A proline in a loop of the target, with a valine, a leucine and a second proline beside it, offers a binder a small nonpolar ridge next to a helix bearing charged side chains. The target is a VapC family toxin of a type II toxin-antitoxin system from Brevundimonas sp., and the binder is an 88-residue minibinder. Every structure and binding effect described here is computed, and none has been measured.

Target sequence: MSTIILDSNVLLWWMAGEDRLLRTGWIERIDTQPGMSLSVVSPWELWVRVGTGKLVLPPAFDRVLAEARFDLLPISVADGRRAGLLPLLHKDPFDRMIIAQALNRDATVVTGDKDFAQYGVRTILV

Starting binder sequence: DDELRRARRKLWVIVNALFFKLHKIAKENPENREEYREMYEILADVGGGDFSSANLAKLRRLIRFLIKDPEFYELAMKKLDKIEELLQ

The two are predicted to dock like this:
Amino acid sequence: MSTIILDSNVLLWWMAGEDRLLRTGWIERIDTQPGMSLSVVSPWELWVRVGTGKLVLPPAFDRVLAEARFDLLPISVADGRRAGLLPLLHKDPFDRMIIAQALNRDATVVTGDKDFAQYGVRTILV
Amino acid sequence: DDELRRARRKLWVIVNALFFKLHKIAKENPENREEYREMYEILADVGGGDFSSANLAKLRRLIRFLIKDPEFYELAMKKLDKIEELLQ
């Protein structure tokens, strides 16, 4: 049974009904498919963007998140070790943690970022 | 119960999408800020769980105003119709 993890931007696009997800069927697929996982890193990243003035979150964000019933992935010591040791091809510590969590779980990441695959993680590009 | 919960979640996704569309318009037209205030209040009320017939009617008008994509418009109206059906 394969774990599927959403990256932070895909979570945000799903919350917003973004056309790129609508036209691919991912709005409905995320809504109905069992076994979708979300790193605890993603809400953290989005709230950092709010705190720095780069994002305004919508009024039902927390309600949608709570009722979506994602499998929430905590950060383990092994996740931290792998994230810290990833090659410095890039960049964002939030992305590095999601990649590490995926590699440690042999999981697939749903992402719009082609560069995730450079780390050898399986991706579904949206 | 579970049917209502899922229907609420799906409608709240629509509320969140409308918020982003409204916020973009409001940023692009700051001189019209007061006109948008009532729209924000509708989204806050429904986003907070107030599914009164009056608020759902107001939300339906917002969908007509803010959603231009026909496919997304139909999706939004279907979610709203479902919640109204379940609350009868």

That proline is the target's P58. In the starting model, N16, F19 and F20 of the binder's first helix gather around it, while R5, R8, R9 and K10 face the target's acidic D31 and E67.

If R9Y is tested, it should come out far ahead of the starting design. The arginine forms a salt bridge with the target's D31 and a hydrogen bond to the backbone of E67. Tyrosine gives up both, but adds V64 to its packing against E67 and A68, suggesting that this spot suits a broad ring better than a charge. The binder's R5 also gains a salt bridge with E67 and leaves the target's like-charged R69. This becomes the working design.

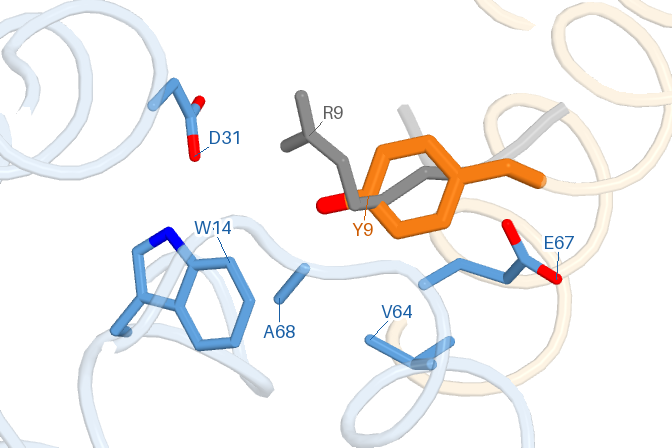
R9Y beside target D31, V64, E67 and A68, with the old side chain gray, the new one orange and target residues blue. Here and below, any dashes link polar atoms that lie close in one sampled model; the description keeps to bonds found in a majority of the models.

The interaction made by the Y9H variant is predicted to lose a great deal of strength against the working design. Histidine still touches the target's V64 and E67 but misses A68, and the binder's R5 returns toward R69. The smaller, more polar ring probably covers this patch too poorly, so tyrosine stays.

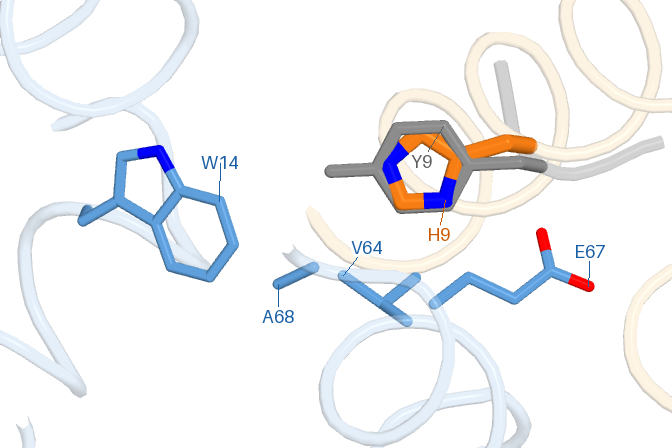
Y9H with target V64, E67 and A68.

In the V13I/N16S/F20M variant, predicted recognition of the target is far poorer than in the working design, and no reliable bound arrangement emerges. The original residues cover the target's M15, A16, P58, A60 and V64, with N16 hydrogen-bonded to the A60 backbone. Serine may be too short to replace it, but the three substitutions cannot be judged separately.

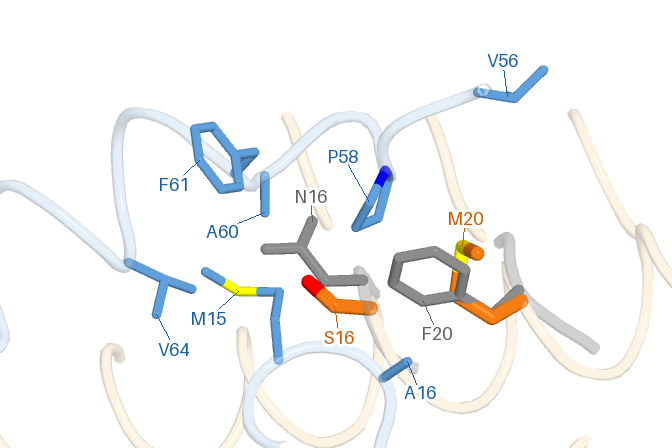
N16S and F20M near target M15, A16, P58 and A60.

With R5Y/F19Q/L43A, the binder may well bind much less avidly, and the model cannot place it with confidence. The substitutions remove R5's salt bridge to the target's E67, F19's ring from the V56 to P59 loop, and L43's glancing contact with P59. Polar glutamine seems a poor partner for that loop, though any of the three could contribute.

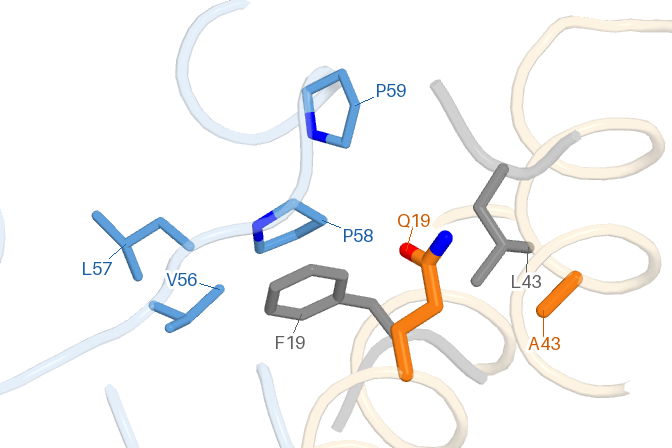
F19Q and L43A by target V56, L57, P58 and P59.

Once F19L is made, the binder is expected to grip far more loosely than the working design, again without a dependable pose. Phenylalanine lies against the target's V56, L57, P58 and P59. Leucine is also hydrophobic, so the loop seems to need a broad, flat face, the kind that commonly stacks against prolines.

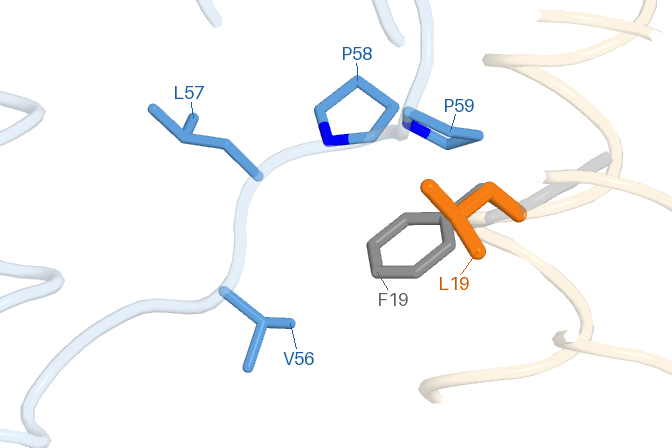
F19L, overlaid on the earlier design's pose, with target V56 to P59.

The W12Y variant is predicted to keep roughly the affinity of the working design. Like tryptophan, tyrosine rests on the target's A60 and R63, and it adds a hydrogen bond to R63 that brings no evident benefit. Either ring apparently serves, and W12 is retained.

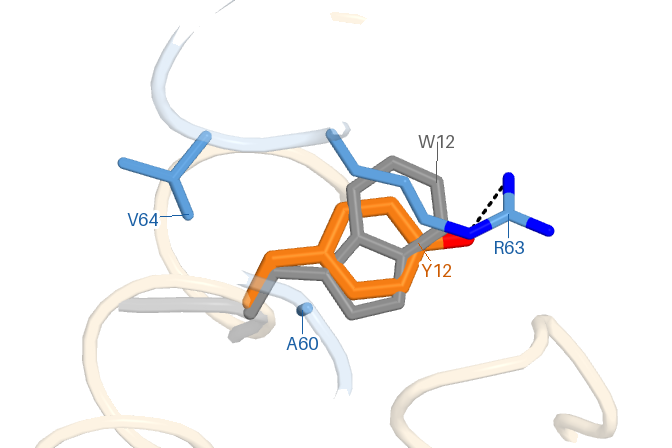
W12Y against target A60 and R63.

If F19Y is tested, it should come out about level with the working design. Tyrosine preserves the packing along the target's V56 to P59, consistent with the ring being what matters. The binder's Y9 also picks up a hydrogen bond to D31, but the substitution is not carried forward.

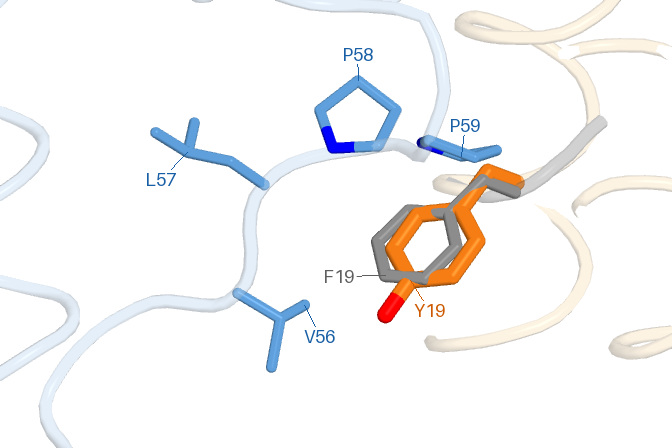
F19Y along target V56, L57, P58 and P59.

The interaction made by I14T/F20M/F51R is computed to be much weaker than that of the working design. Methionine keeps F20's contacts with the target's A16 and P58 but loses M15, and the binder's R5 stops packing against E67. Positions 14 and 51 make no lasting target contact, although polar replacements there might unsettle the binder's own fold. The cause could lie with any of them.

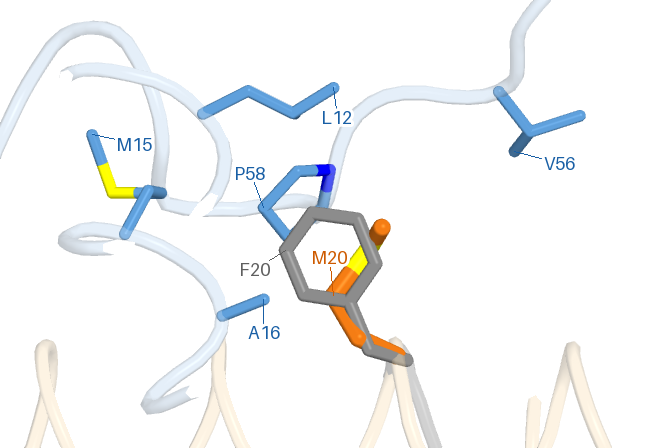
F20M near target M15, A16 and P58.

In the V13Q variant, modelled recognition of the target improves over the working design. Valine only touches the target's V64, whereas the longer glutamine keeps that contact and reaches D31 with a hydrogen bond. It plausibly suits a border between nonpolar and acidic surface, and it joins Y9 in the working design.

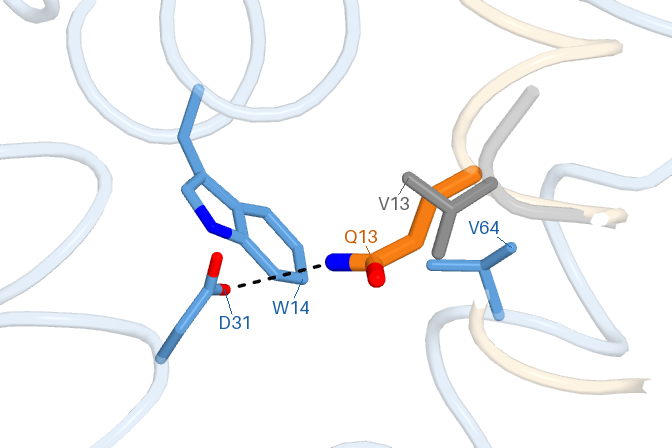
V13Q with target D31 and V64.

With A17K, the binder may well bind far less avidly. Lysine touches the target's A16, just as alanine does, but the binder's Q13 loses its bond to D31, and N16 and F20 lose M15. New contacts from R5 and R8 to E67 hint that the helix has shifted. The working design is unchanged.

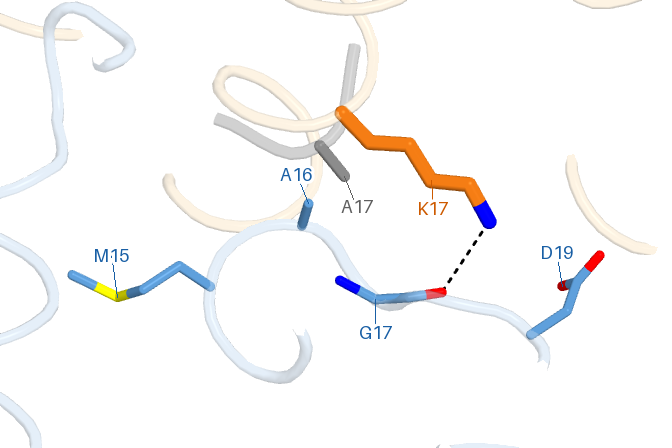
A17K near target M15, A16 and G17.

Once A17K/D45A/L75K is made, the binder is predicted to grip more tightly than the working design. K17 again touches the target's A16, and Q13 again loses D31, but this time the M15 contacts survive. Neither position 45 nor 75 steadily touches the target, so the contacts do not explain the gain. Since A17K alone fares badly, one or both companions presumably act indirectly, and all three enter the working design.

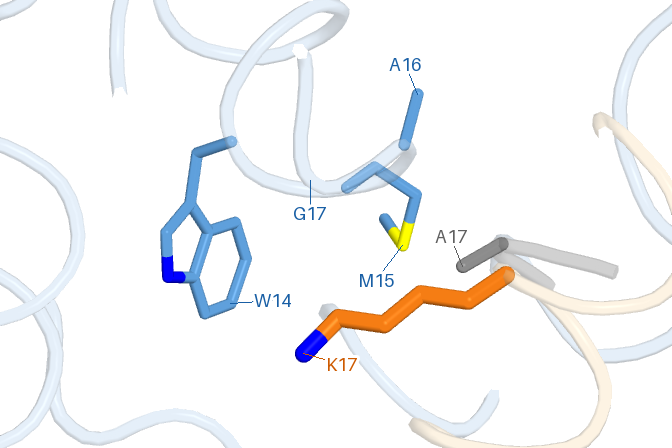
A17K beside target M15, A16 and G17.

The F19W/H23Q/G47A variant is expected to have about the same affinity as the working design. Tryptophan covers the same target loop as phenylalanine, while glutamine only grazes V56, where histidine packs. Alanine keeps G47's backbone hydrogen bond to R63 and adds contact with P59 and A60. Another aromatic ring seems acceptable at 19, but the set is not adopted.

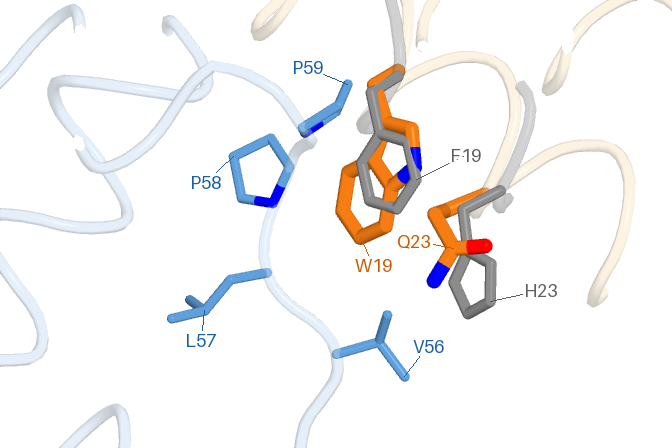
F19W and H23Q along target V56 to P59.

If W12D/F19W/H23Q is tested, it should fall behind the working design. W19 still covers the target loop, and Q23 hydrogen-bonds to the V56 backbone. Aspartate trades W12's packing on R63 for a salt bridge, and the binder's G48 loses its backbone bond to that arginine. The previous design tolerates the other two substitutions, so suspicion falls on W12D.

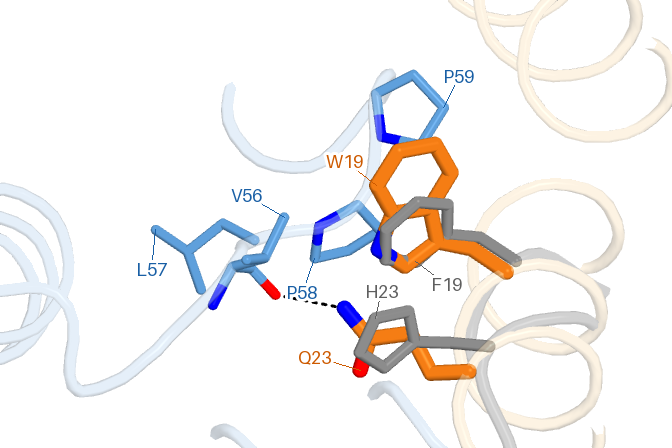
F19W and H23Q with target V56, L57, P58 and P59.

The interaction made by W12D alone is predicted to lose strength against the working design, supporting that suspicion. The salt bridge to the target's R63 appears again, and G48's bond again disappears. An exposed charge pair competes with water and probably cannot replace a ring lying along the arginine. W12 stays.

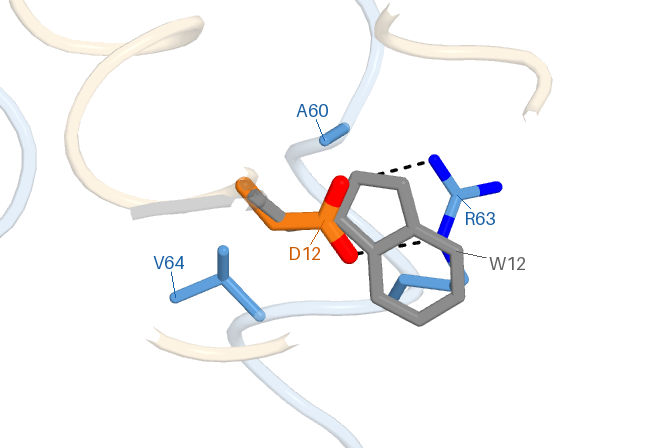
W12D by target A60 and R63.

In the F20M/A26G/L66V variant, computed recognition is poorer than in the working design. F20 by now touches the target's L12, M15, A16 and P58, and methionine keeps only A16 and P58. That loss is a plausible cause, but A26G and L66V, which make no steady target contact, could also destabilize the binder's helices.

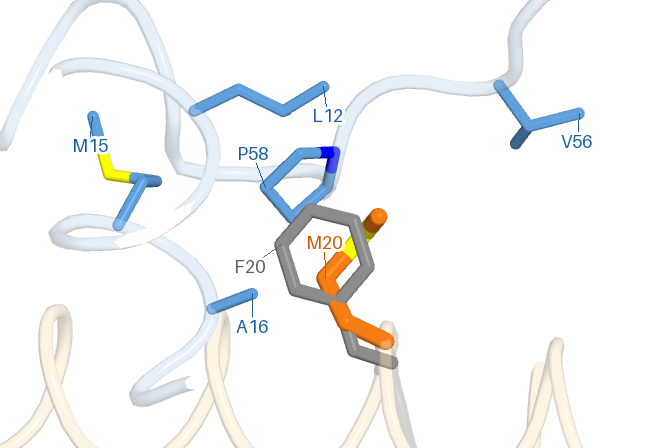
F20M near target L12, M15, A16 and P58.

With F19Y/F20V/H23L, the binder may well bind much less avidly, and no trustworthy pose is found. F19Y alone is tolerated in an earlier design, which points toward the other substitutions. Valine is probably too short to span the target's L12, M15, A16 and P58, while leucine replaces the histidine that rests on V56.

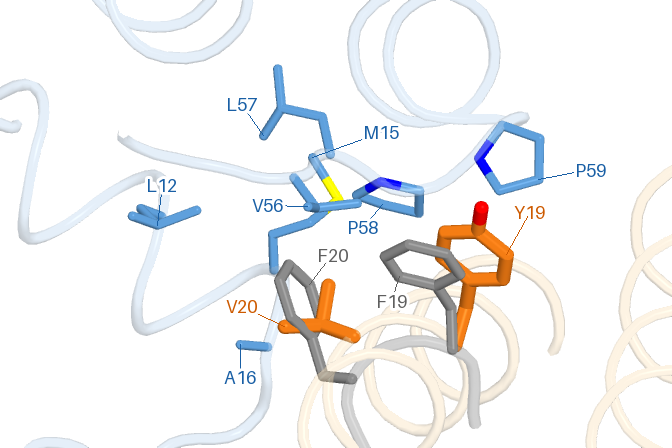
F19Y and F20V with target L12, M15, A16 and V56 to P59.

The best design overall carries R9Y/V13Q/A17K/D45A/L75K. It is predicted to bind far better than the starting design, with a confidently modelled interface.

Final binder sequence: DDELRRARYKLWQIVNKLFFKLHKIAKENPENREEYREMYEILAAVGGGDFSSANLAKLRRLIRFLIKDPEFYEKAMKKLDKIEELLQ

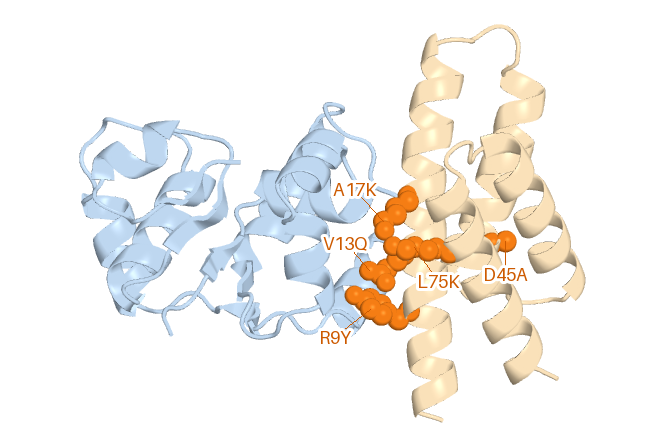
The final complex, with the target pale blue, the binder pale orange and side chains that differ from the start as orange spheres.

Against this target, the predictions favor a row of aromatic side chains along the binder's first helix. Position 9 does best with tyrosine over the target's V64, E67 and A68, position 12 takes tryptophan or tyrosine against A60 and R63, and position 19 needs a large ring on the V56 to P59 loop. F20 is worth keeping, although it is only ever replaced in company. Glutamine is favored over valine at 13, even though its bond to D31 does not persist. Supporting contacts come from R5 to the target's E67, N16 to the A60 backbone, and the G47 and G48 backbone to R63. The predictions argue against histidine at 9, aspartate at 12, leucine at 19, and lysine at 17 without its accompanying substitutions. Above all, they discourage trading a well-seated ring for a salt bridge.